Interviewer: A tryptophan in a loop stands out at this site on the target, a bacterial Cupin type-2 domain-containing protein. The binder is a 92-residue minibinder.

The target sequence is: MIITRWQAPIIPSKQQVLMILESEGMEPYEQILEPAKKVGDHRKPFAEVRVIISGEMIFNVSGNQFVLRPGDRVEIPGNTRFSYVAQGGEPCVTVCAQRAI

The starting binder is: MTKEEREDEKAIADISWNLSLLTLMLKTAKAAPKSADGKEAMKILKSEETQGLLERMRAEIERRGKKAKGEFKEGFQRLMEMHENFMKEANN

How are its mutants compared?

Designer: The complex structures are predictions, and every effect on binding is computed from their interfaces rather than measured.

Interviewer: In binder helix 1, N18 lies against target W6 and Q7 and hydrogen-bonds to the backbone of R5 and Q7. What does N18R do?

Designer: It ranks worse. Arginine keeps the packing and the bond to target R5 but loses the bond to Q7, which may be the more useful one.

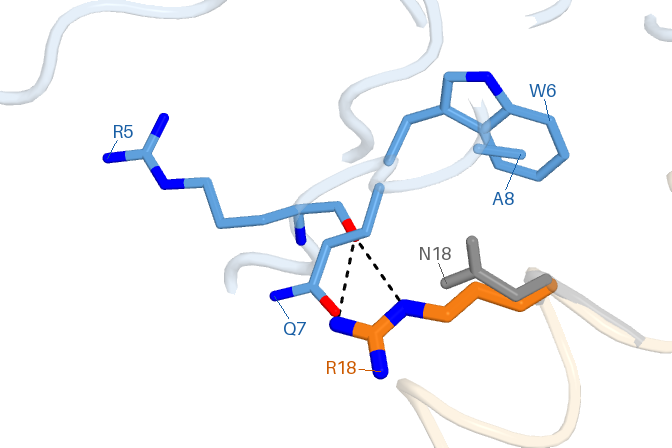
N18R beside target R5, W6, Q7 and A8, with the old side chain gray, the new one orange and target residues blue. Here and below, any dashes link polar atoms that lie close in one sampled model; a bond that most other predictions lack is treated as absent in the text.

Interviewer: Binder M25, on the same helix, touches target W6, I10 and P12. How about M25R?

Designer: That mutant ranks far worse. Arginine holds only target I10, and binder W17 loses target I20, although binder L22 gains target A8. A charge probably suits this nonpolar patch poorly.

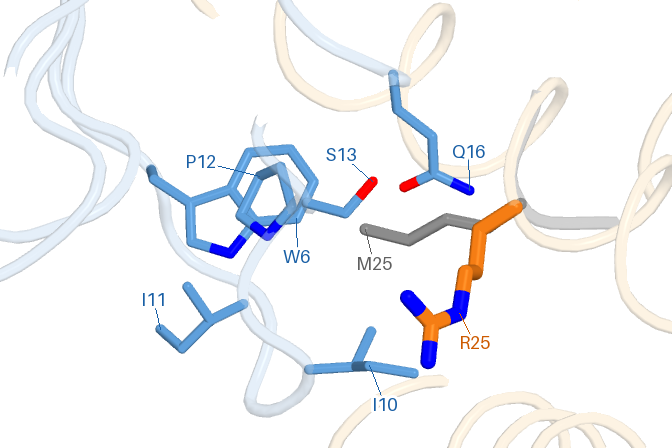
M25R near target W6, I10, P12 and Q16.

Interviewer: Binder W17 contacts target T4, I20, V51 and R73, and hydrogen-bonds to the backbone of G71. What happens with W17Q?

Designer: It ranks far worse, and the glutamine cannot be placed reliably. It presumably cannot replace a broad ring that spans the target's strands and helix.

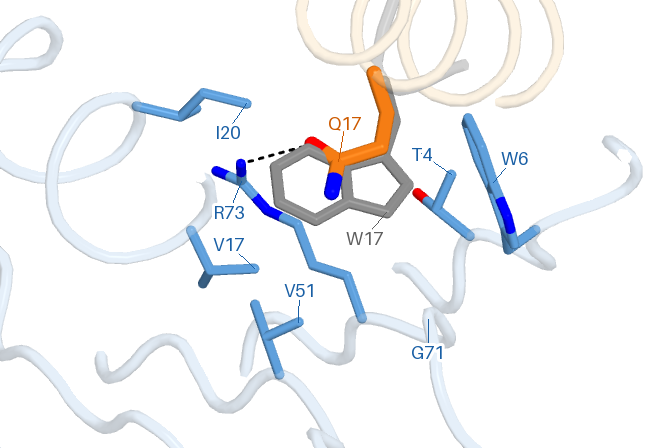
W17Q among target T4, W6, I20, V51, G71 and R73.

Interviewer: And L24H, where the binder's leucine rests against Q16, M19 and I20 of the target helix?

Designer: The ranking is worse. Histidine meets the same residues, but binder W17 loses target I20 and binder L21 loses target Q16. The polar ring may disturb its neighbours' packing.

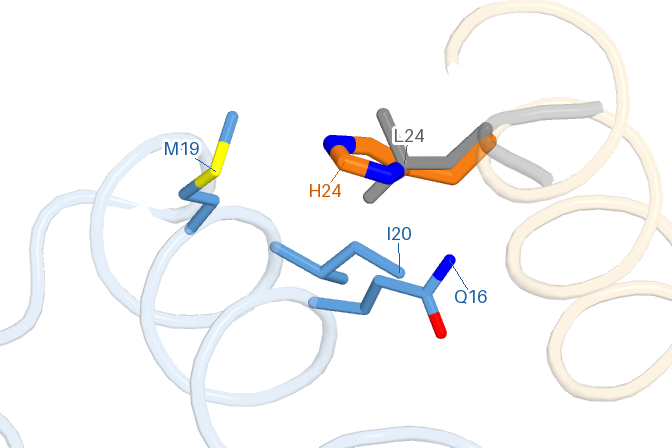
L24H with target Q16, M19 and I20.

Interviewer: E48, in binder helix 3, has no consistent contact with the target. What about E48P?

Designer: It ranks about the same, so the starting design stays. Proline finds no lasting partner either, and this spot seems to tolerate its rigidity.

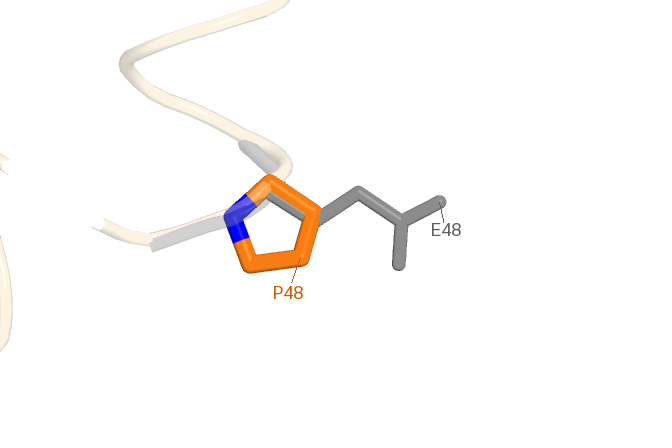
E48P, with no target residue close enough to be drawn.

Interviewer: Back in helix 1, binder A13 only grazes target I2 and T4. How does A13Y fare?

Designer: About level with the start. Tyrosine settles against target I2 while binder E9 loses that contact, so one interaction may simply replace another.

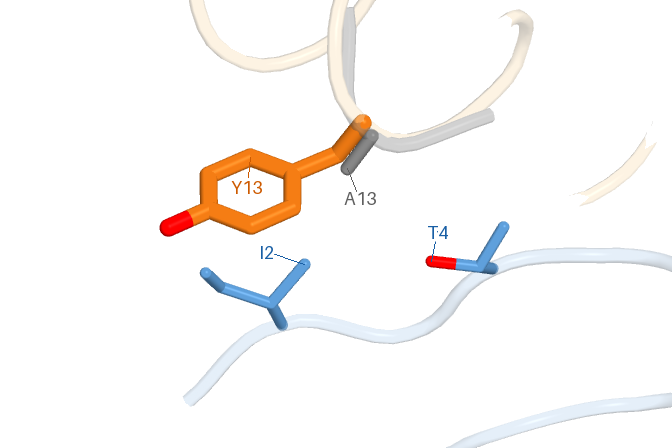
A13Y beside target I2 and T4.

Interviewer: Binder L22 leans on target W6. What comes of L22V?

Designer: A far worse ranking, with no dependable placement for the valine. Being shorter and branched near the backbone, it may reach the target less well or weaken the helix.

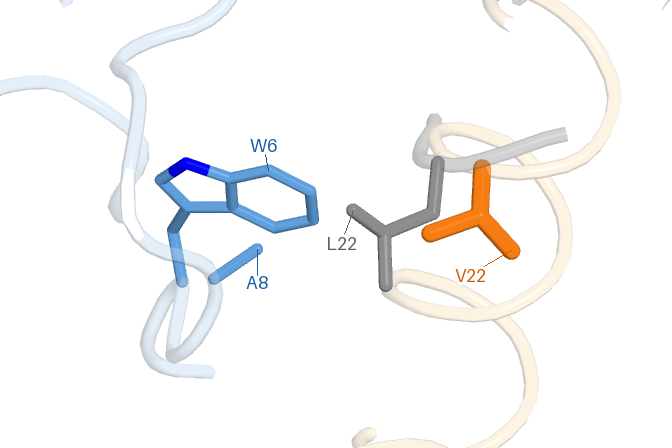
L22V near target W6 and A8.

Interviewer: Binder D14 sits against T4 on a target strand. What does D14S do?

Designer: It ranks better and becomes the best design so far. Serine only brushes target T4 and Q7, and binder K10 loses its hydrogen bond to the target's I3 backbone, so the contacts don't explain the gain. Removing a charge from the interface may help.

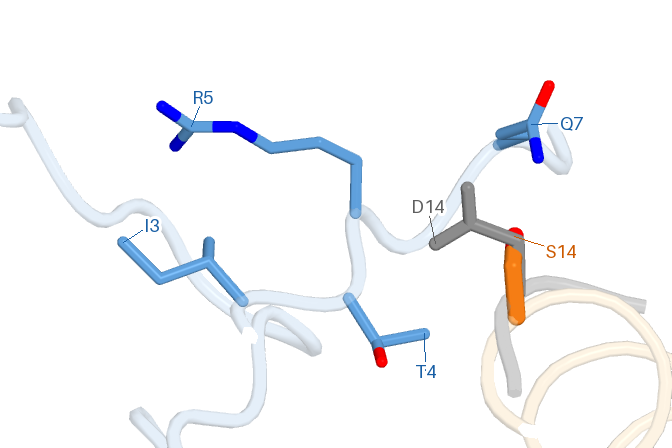
D14S with target I3, T4, R5 and Q7.

Interviewer: From that design, with its serine just skimming target T4 and Q7, what about S14T?

Designer: There is little change, so serine stays. Threonine makes fuller contact with target T4, suggesting that a small, uncharged side chain matters more here than packing.

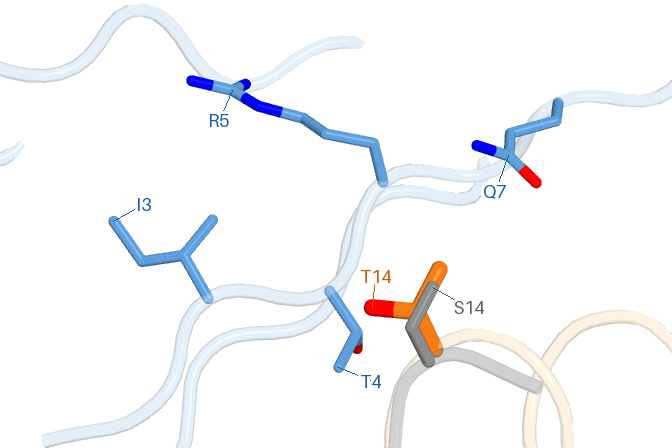
S14T with target I3, T4, R5 and Q7.

Interviewer: Binder N18 still touches target W6 and Q7 and bonds to the R5 and Q7 backbone. How does N18H compare?

Designer: This mutant ranks better, so the best design so far carries D14S/N18H. Histidine keeps the packing and the bond to target Q7, giving up the one to R5. Binder W17 gains target W6 as binder L22 loses it, and binder S20 gains target I20. A compact ring that can also hydrogen-bond probably fits this loop well.

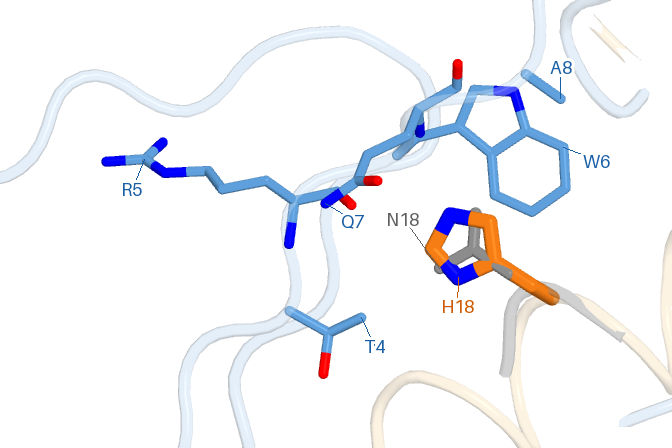
N18H beside target T4, R5, W6, Q7 and A8.

Interviewer: What if H18F replaces that histidine, which lies against target W6 and Q7 and bonds to the Q7 backbone?

Designer: It ranks far worse. Phenylalanine touches target T4, W6 and Q7, binder S14 hydrogen-bonds to target T4, and binder L22 regains target W6. But this ring cannot bond to the target's Q7 backbone, and the added contacts apparently don't compensate.

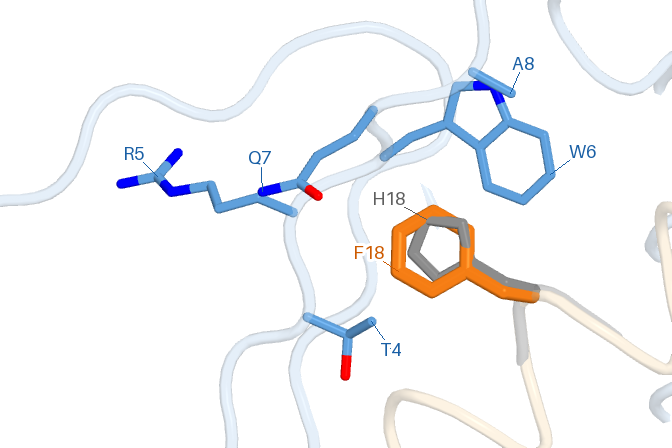
H18F beside target T4, R5, W6, Q7 and A8.

Interviewer: Binder M25 still meets target W6, I10 and P12. What does M25Q give?

Designer: Much the same ranking, so methionine stays. Glutamine loses target W6 and P12 but touches I10 and hydrogen-bonds to its backbone and to Q16. Those bonds plausibly offset the lost packing.

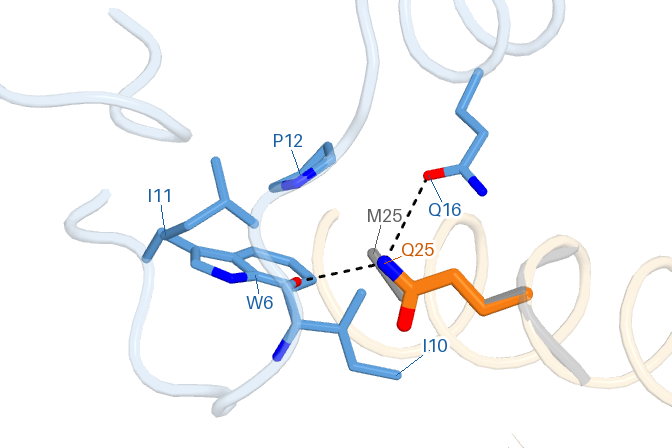
M25Q near target W6, I10, P12 and Q16.

Interviewer: And M25L, starting from the same contacts with target W6, I10 and P12?

Designer: That one ranks worse. Leucine retains only target I10. It seems to lack methionine's reach, and its side chain offers no hydrogen bonds in exchange.

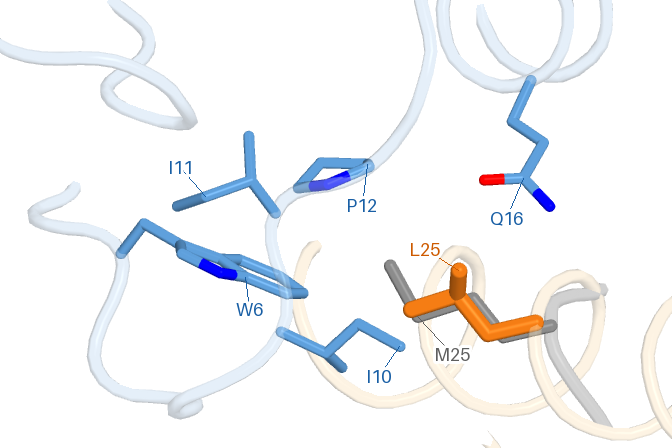
M25L near target W6, I10, P12 and Q16.

Interviewer: In the best design so far, binder A13 rests on target I2. How about A13V?

Designer: The ranking hardly moves, and alanine stays. Valine also touches target I2, and binder W17 gains target L21. Extra bulk here appears to add little.

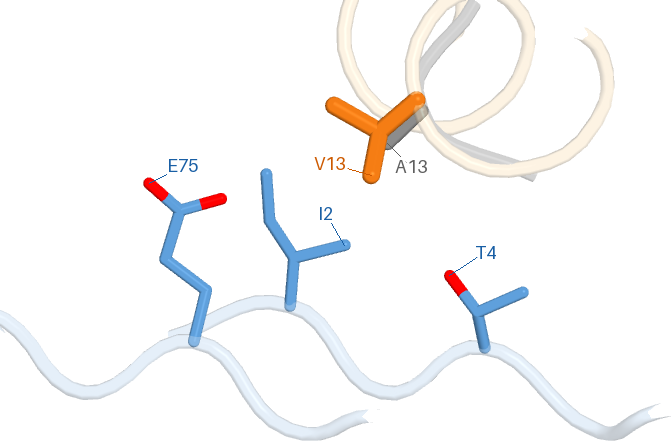
A13V with target I2, T4 and E75.

Interviewer: Returning to binder H18, against target W6 and Q7 and bonded to the Q7 backbone, what does H18S do?

Designer: The substitution ranks far worse. Serine makes only glancing contact with target W6, and is probably too short to fill the space or reach the backbone.

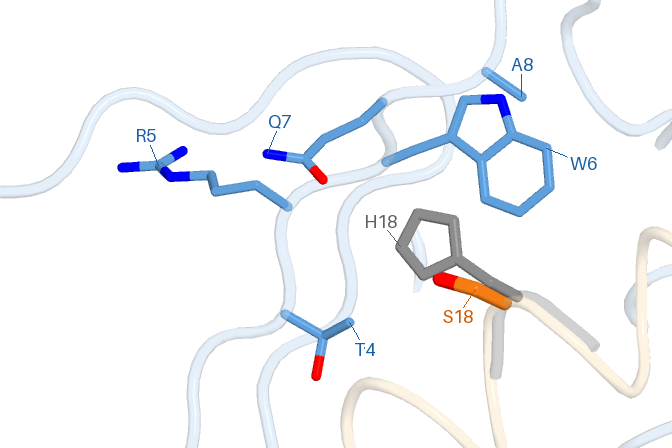
H18S beside target T4, R5, W6, Q7 and A8.

Interviewer: T50, in binder helix 3, scarcely reaches target P9. What happens with T50K?

Designer: It ranks far worse. Lysine makes no stable contact with the target, and binder E49 loses target P9. The long, charged chain may unsettle this helix against the loop, though the contacts hardly explain so large a drop.

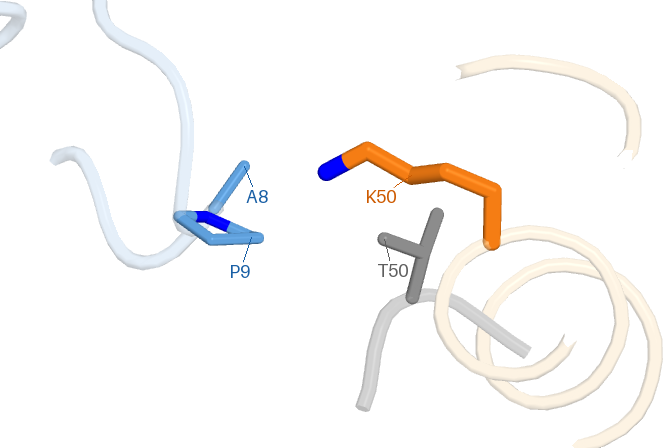
T50K near target A8 and P9.

Interviewer: Which design is best overall?

Designer: D14S/N18H, which ranks far better than the start and has a confidently predicted interface.

Its sequence is: MTKEEREDEKAIASISWHLSLLTLMLKTAKAAPKSADGKEAMKILKSEETQGLLERMRAEIERRGKKAKGEFKEGFQRLMEMHENFMKEANN

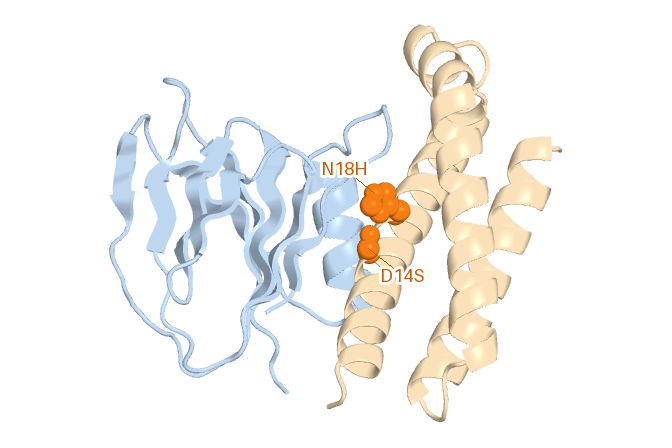
The whole final complex, with the target pale blue, the binder pale orange and the D14S/N18H side chains as orange spheres.

Interviewer: So what does this target want from a binder?

Designer: The predictions favor a helix laying large nonpolar side chains around target W6 and I20. Binder W17 bridges the target's strands and helix, while binder L21 and L24 cover that helix. Binder I44, E49 and L53 line the target loop from Q7 to I10, although they, like binder L21, are not varied here.

At binder position 18, the predictions favor a side chain that both packs and hydrogen-bonds to the target's Q7 backbone, with histidine ahead of asparagine. Position 14 prefers serine or threonine to aspartate. Position 25 takes methionine's reach or glutamine's hydrogen bonds, while 13 and 48 tolerate the substitutions tried.

For predicted binding, avoid arginine, phenylalanine or serine at binder position 18, arginine or leucine at 25, histidine at 24 and lysine at 50, and don't trade W17 for glutamine or L22 for valine.